Editing a minibinder against UPF0251 protein DCP02_04320

The target was UPF0251 protein DCP02_04320 from Actinomycetota, possibly a single domain of it: MVKPRKKRNVLYPPWMHYFKPHGHRPFEPGDEVILTIDEYESIRLADHENMKQEEASKKMNISRPTFTRLVSGARKKIADAMVNGKTIKIEGGSYVFLRNRLVCMSCGNIWDIGGRKKVEYSCPACNSHNIDDIGRRFGRGRPRGRGHGRNPGMPGR

The starting minibinder was: STYRVPGTDLELTPEQLGAAVVAAFGGSEENALRLLRRRAEDDDDDNPFKGFSEEQLRAAAKAGWELFQRNFRRYS

All structures and binding effects here are computed estimates that only experiments could confirm.

The first variant made L35→Q in binder helix 2, where leucine rested against target N50. Predicted binding was about the same, so the start remained the running best. Glutamine only grazed target D47, H48 and N50, suggesting that the leucine contact had been worth little.

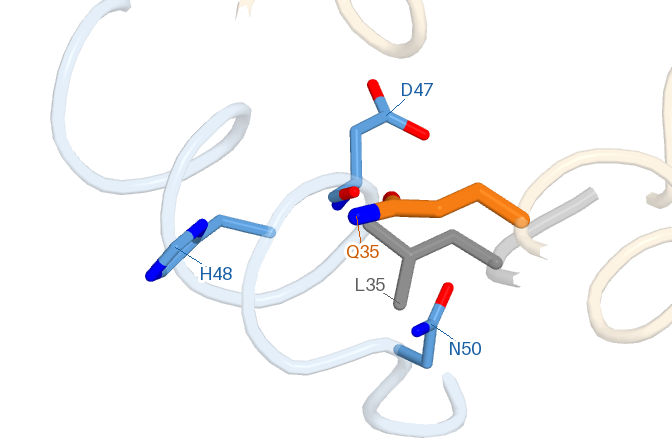
L35→Q near target D47, H48 and N50, with the old side chain gray, the new one orange and target residues blue. Throughout, dashed lines are the polar contacts of just the one model drawn; the description keeps to bonds found in a majority of the models.

The second variant combined F25→M, L35→K, F72→M and S76→N. Besides the L35 contact, the binder's loop residue F72 lay against target F19, K20 and M82, while F25 and S76 had no lasting partners. It outperformed the start in silico and became the running best. K35 hydrogen-bonded to the target's H48 backbone and, through its own backbone, to N50. M72 kept only target F19, M25 brushed target M82, and N76 stayed free. The new hydrogen bonds may have helped, but no edit was isolated.

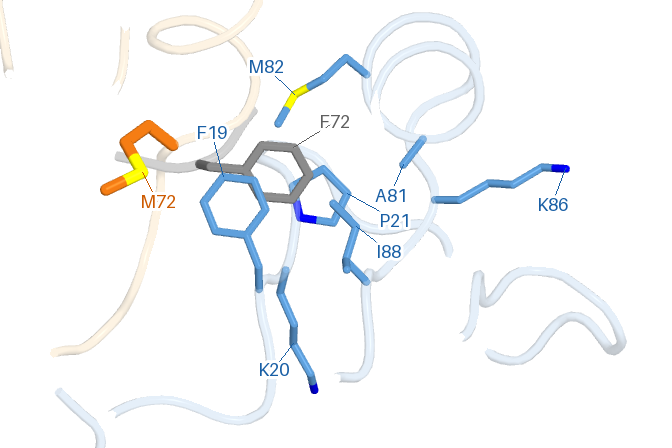
F72→M among target residues including F19, K20 and M82.

D42→S replaced a loop aspartate that formed a salt bridge with target K52. Computed binding hardly moved, and the edit was dropped. Serine scarcely reached that lysine, so the bridge appeared dispensable.

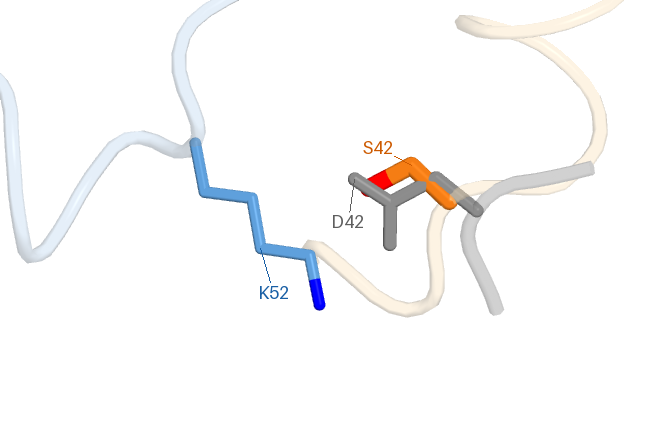
D42→S beside target K52.

R39→K changed a helix 2 arginine that hydrogen-bonded to the target backbone at A46 and M51 and leaned on N50. This variant was predicted to bind more tightly and became the running best. Lysine gave up the bond to target M51, kept the one to A46, and added a salt bridge with D47 and a hydrogen bond to N50. The shorter side chain probably placed its charge better for D47, despite the positive target R75 nearby.

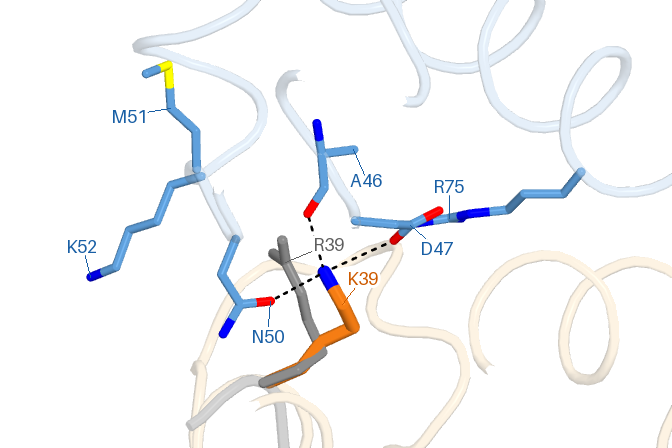
R39→K with target A46, D47, N50, M51 and R75.

M72→F restored the original loop residue where methionine, in the current model, had no stable contact. The variant performed about equally in silico, so M72 stayed. Phenylalanine touched target F19, K20, P21, M82 and I88, but this broader contact brought no evident benefit.

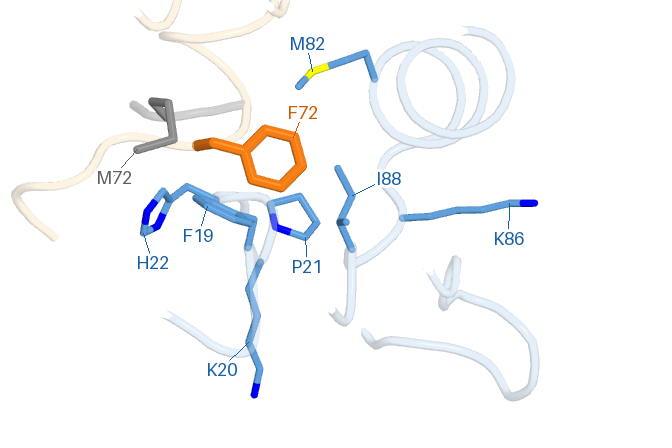
M72→F near target F19, K20, P21, M82 and I88.

K39→Q replaced the lysine that engaged target A46, D47 and N50. The variant was expected to be a much weaker binder and was discarded. Glutamine hydrogen-bonded to the target's A46 backbone and to D47, but lost the salt bridge and the N50 contacts. In this background, a neutral hydrogen bond apparently could not make up for them.

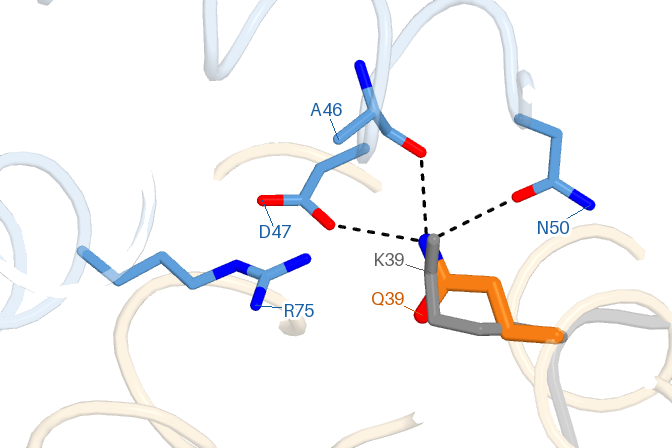
K39→Q with target A46, D47, N50 and R75.

N47→E altered a binder loop residue with no persistent target contact. It outperformed the running best in silico and was carried forward. Glutamate only skimmed target Q53. Binder R38 gained packing against target N50, while binder K39 and D46 lost packing against target N50 and Q53, respectively. These small shifts did not explain the gain.

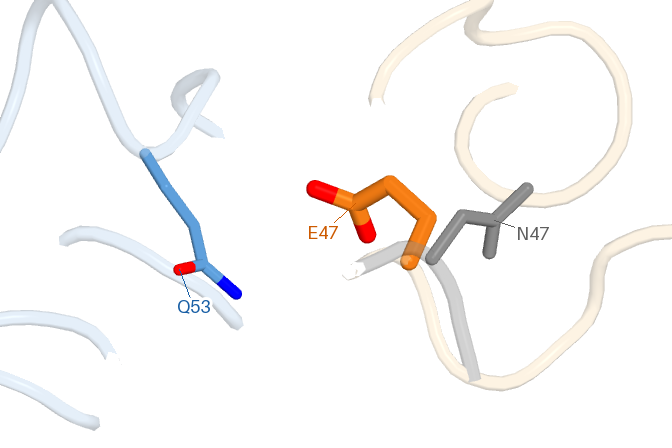
N47→E beside target Q53.

D44→N neutralized a loop aspartate that was salt-bridged to target R64. Predicted binding was essentially unchanged, and D44 stayed. Asparagine hydrogen-bonded to the same arginine, binder R38 gained a hydrogen bond to target N50, and binder D42 left target K52. The charge at position 44 seemed optional.

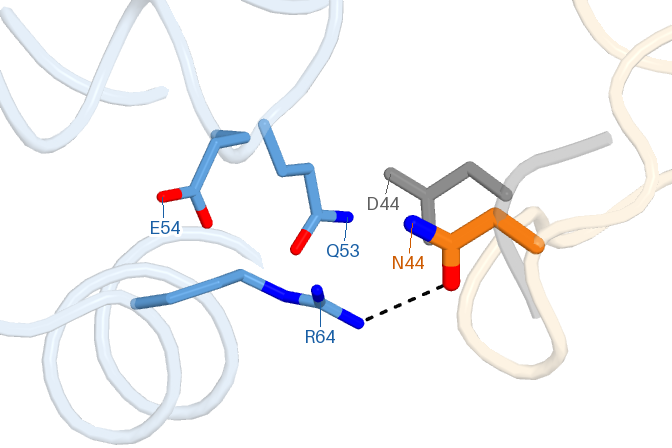
D44→N near target Q53, E54 and R64.

Y75→Q changed a tyrosine in the binder's tail that had no regular partner. The variant was comparable in silico and was not kept. Glutamine came only fleetingly near target H22 and H24, probably too little to matter.

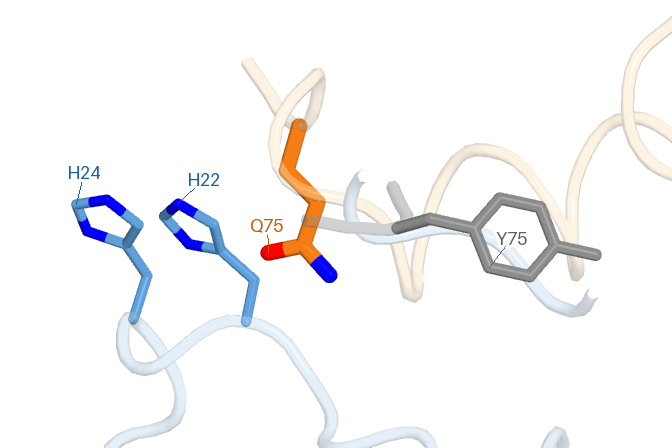
Y75→Q near target H22 and H24, with the old binder overlaid on the new pose.

L67→R replaced a helix 3 leucine that sat against target M82. The variant was predicted to bind far more weakly, so L67 stayed. No reliable bound arrangement emerged, leaving no new contacts to interpret. A charge beside a greasy methionine would plausibly be costly, because it must shed water without gaining a partner.

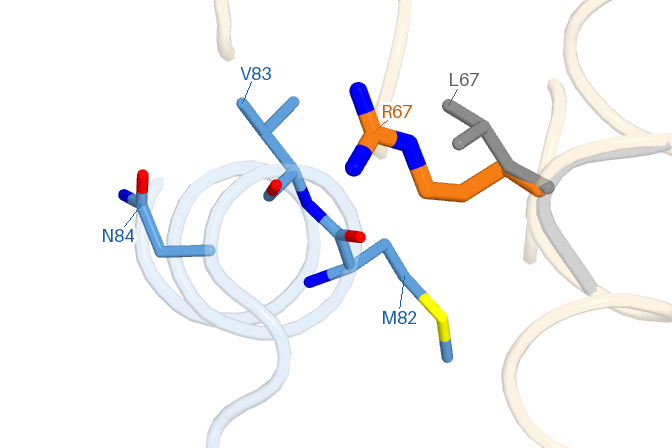
L67→R near target M82, V83 and N84, with the variant overlaid on the earlier pose.

K35→E reversed the charge of the lysine that bonded to the target's H48 backbone and contacted N50. It underperformed badly in silico and was rejected. Glutamate hydrogen-bonded to target N50, but the H48 bond vanished, and binder V22 also lost that histidine. Lysine can donate a hydrogen bond to a backbone carbonyl, whereas a carboxylate would repel it, which likely contributed.

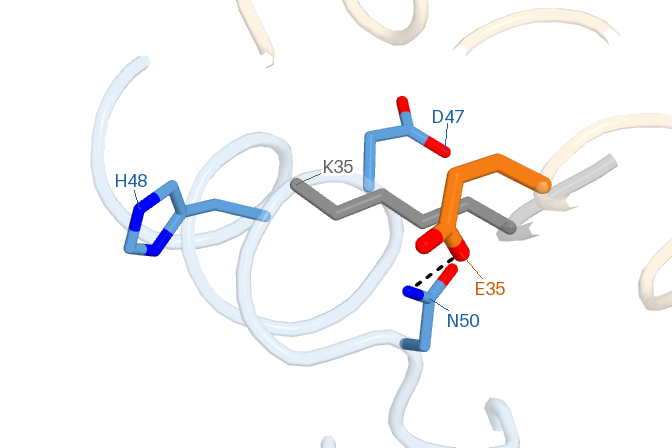
K35→E with target D47, H48 and N50.

R70→H edited a helix 3 arginine that just brushed target H22. Expected binding stayed level, and R70 was retained. Histidine made no lasting contact, consistent with a peripheral position.

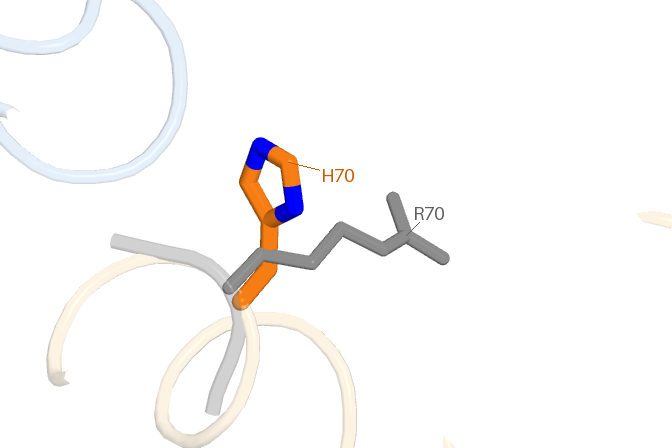
R70→H, with no target residue close enough to draw.

D44→W put a bulky ring in place of the aspartate paired with target R64. The variant roughly matched the running best in silico and was not adopted. Tryptophan lay against target N50, M51 and K52. Binder D43 gained a salt bridge and a backbone hydrogen bond to target K52, while binder R38 came close to that like charge. Binder R38, D42 and D46 lost their respective contacts with target N50, K52 and R64. The loop seemed to trade one set of interactions for another of similar value.

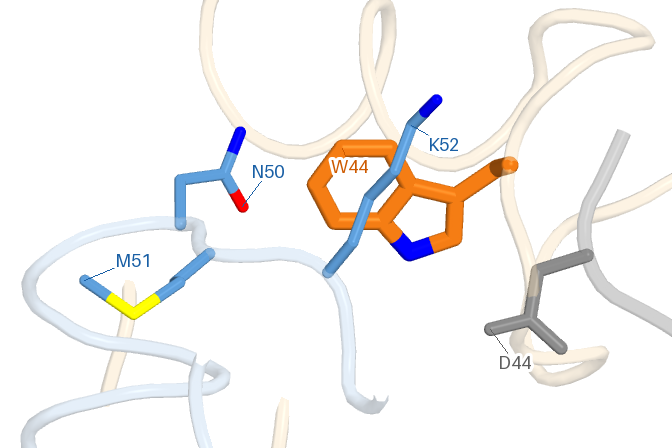
D44→W with target N50, M51 and K52, with the old binder overlaid on the new pose.

G18→D added a side chain in helix 1, where glycine lightly touched target I43, R75, I78 and A79. The variant was expected to be a far weaker binder, and G18 stayed. The binder adopted a different pose, with D18 against target Y95 and F97 and hydrogen-bonded to N100. The original, largely hydrophobic site probably had no room for a charged group.

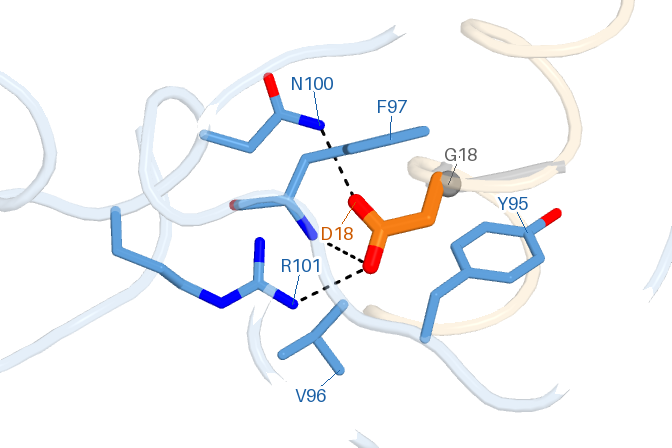
G18→D near target Y95, F97 and N100, with the old binder overlaid on the new pose.

G18→A, K35→D, D46→S and N71→I came together. G18 and K35 sat as just described, and binder D46, in a loop, engaged target R64 and T68. N71 in helix 3 paired backbones with target H22 and both touched and hydrogen-bonded to target M82. The variant underperformed by a wide margin in silico and was dropped. It could not be placed on the target with confidence. An acid at position 35 was a suspect, given K35→E, but any of the edits could have contributed.

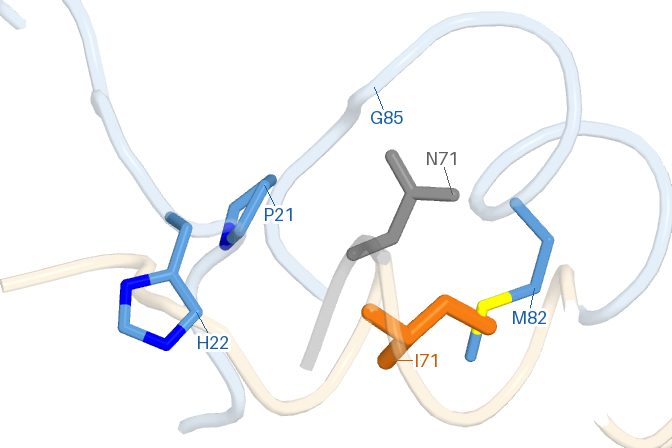
N71→I near target P21, H22, M82 and G85, with the variant overlaid on the earlier pose.

Another variant joined K39→Y, D44→T, F68→I and Y75→F. K39 and D44 formed salt bridges with target D47 and R64, respectively, while F68 in helix 3 and Y75 had no firm contacts. It was predicted to bind much more weakly and was not kept. Y39 hydrogen-bonded to target A46 and D47, but both bridges were gone, and binder D46 left target T68. T44, I68 and F75 merely grazed target R64, M82 and H22, in that order. Losing K39 was a plausible but unproven cause.

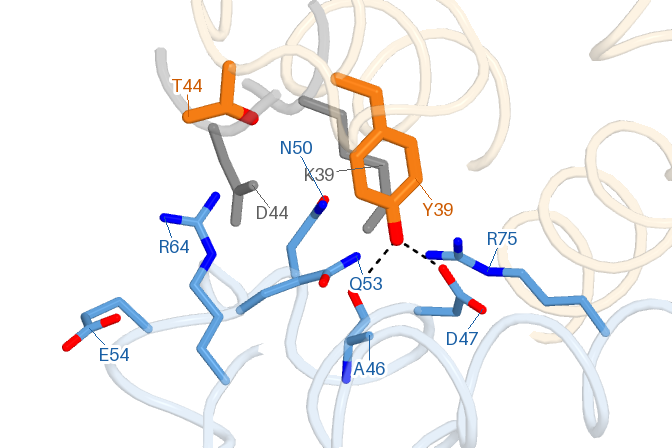
K39→Y and D44→T with target A46, D47, N50 and R64.

Next came V22→A, K39→Q, N71→Y and M72→F. V22 in helix 1 nestled among target I43, D47, H48 and I78, M72 touched target F19, and K39 and N71 held their earlier contacts. Predicted binding was about unchanged, and the running best stood. A22 and Q39 contacted only target D47, and F72 stayed on target F19. Y71 kept the pairing with target H22, spread over F19, K20, P21 and M82, and hydrogen-bonded to the F19 and K86 backbones. Since K39→Q alone had been very costly, something apparently compensated, perhaps Y71, though it was never tested alone.

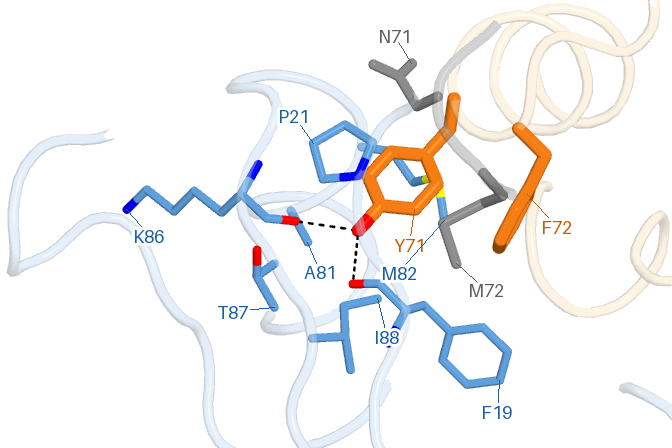
N71→Y and M72→F near target F19, P21, M82 and K86.

D43→W replaced a loop aspartate that had no consistent contact in the running best. It made little difference in silico and was left out. Tryptophan found no partner either, presumably remaining in solvent.

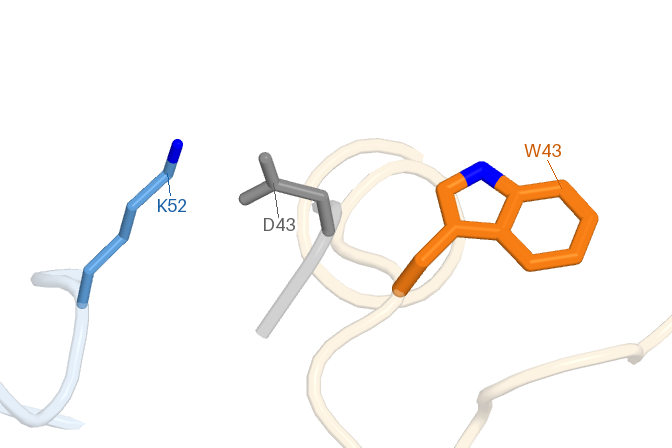
D43→W near target K52.

A23→L, D44→Y, L67→F and Y75→R were tried together. A23 in helix 1 skimmed target D47, D44 paired with target R64, L67 met target M82, and Y75 was free. The variant was expected to be a much weaker binder and was rejected. L23 rested on target D47, Y44 on target R64, and F67 on target M82 and V83, while the new arginine stayed free. However, binder Y3 lost target V83, binder R38 lost target N50, and binder N71 lost its bond to the target's M82 backbone. The larger side chains may have displaced their neighbors, but no single edit could be blamed.

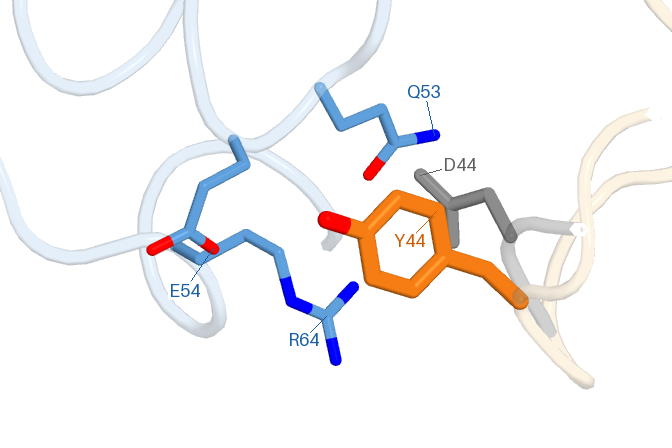
D44→Y near target Q53, E54 and R64.

The best design overall carried F25→M, L35→K, R39→K, N47→E, F72→M and S76→N, and was predicted to bind far more tightly than the start: STYRVPGTDLELTPEQLGAAVVAAMGGSEENALRKLRRKAEDDDDDEPFKGFSEEQLRAAAKAGWELFQRNMRRYN

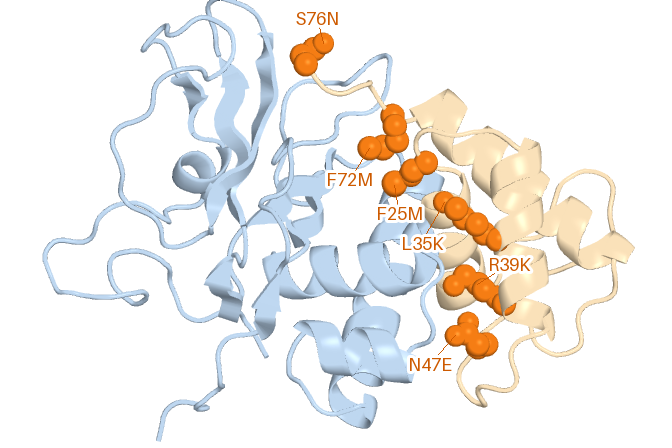
The final complex, with the target pale blue, the binder pale orange and side chains that differ from the start as orange spheres.

The predictions favored a binder that covers the target's I78, A79, M82 and V83 with nonpolar side chains, here Y3, L17, V21 and L67, and keeps a tiny G18 where helix 1 approaches closely. Binder E15 paired with target R75, though it was never edited, and the binder's position 71 paired backbones with target H22 as either asparagine or tyrosine. Along target A46 to N50, the favored residues were lysines: K35 to bond with the target's H48 backbone and K39 to pair with its D47. Glutamate was favored at binder position 47 for unclear reasons, while the single edits at 42, 43, 44, 70, 72 and 75 mattered little. The predictions argued against an acid at 18 or 35, arginine at 67, uncompensated loss of the positive charge at 39 and, less certainly, extra bulk at 23 and 67.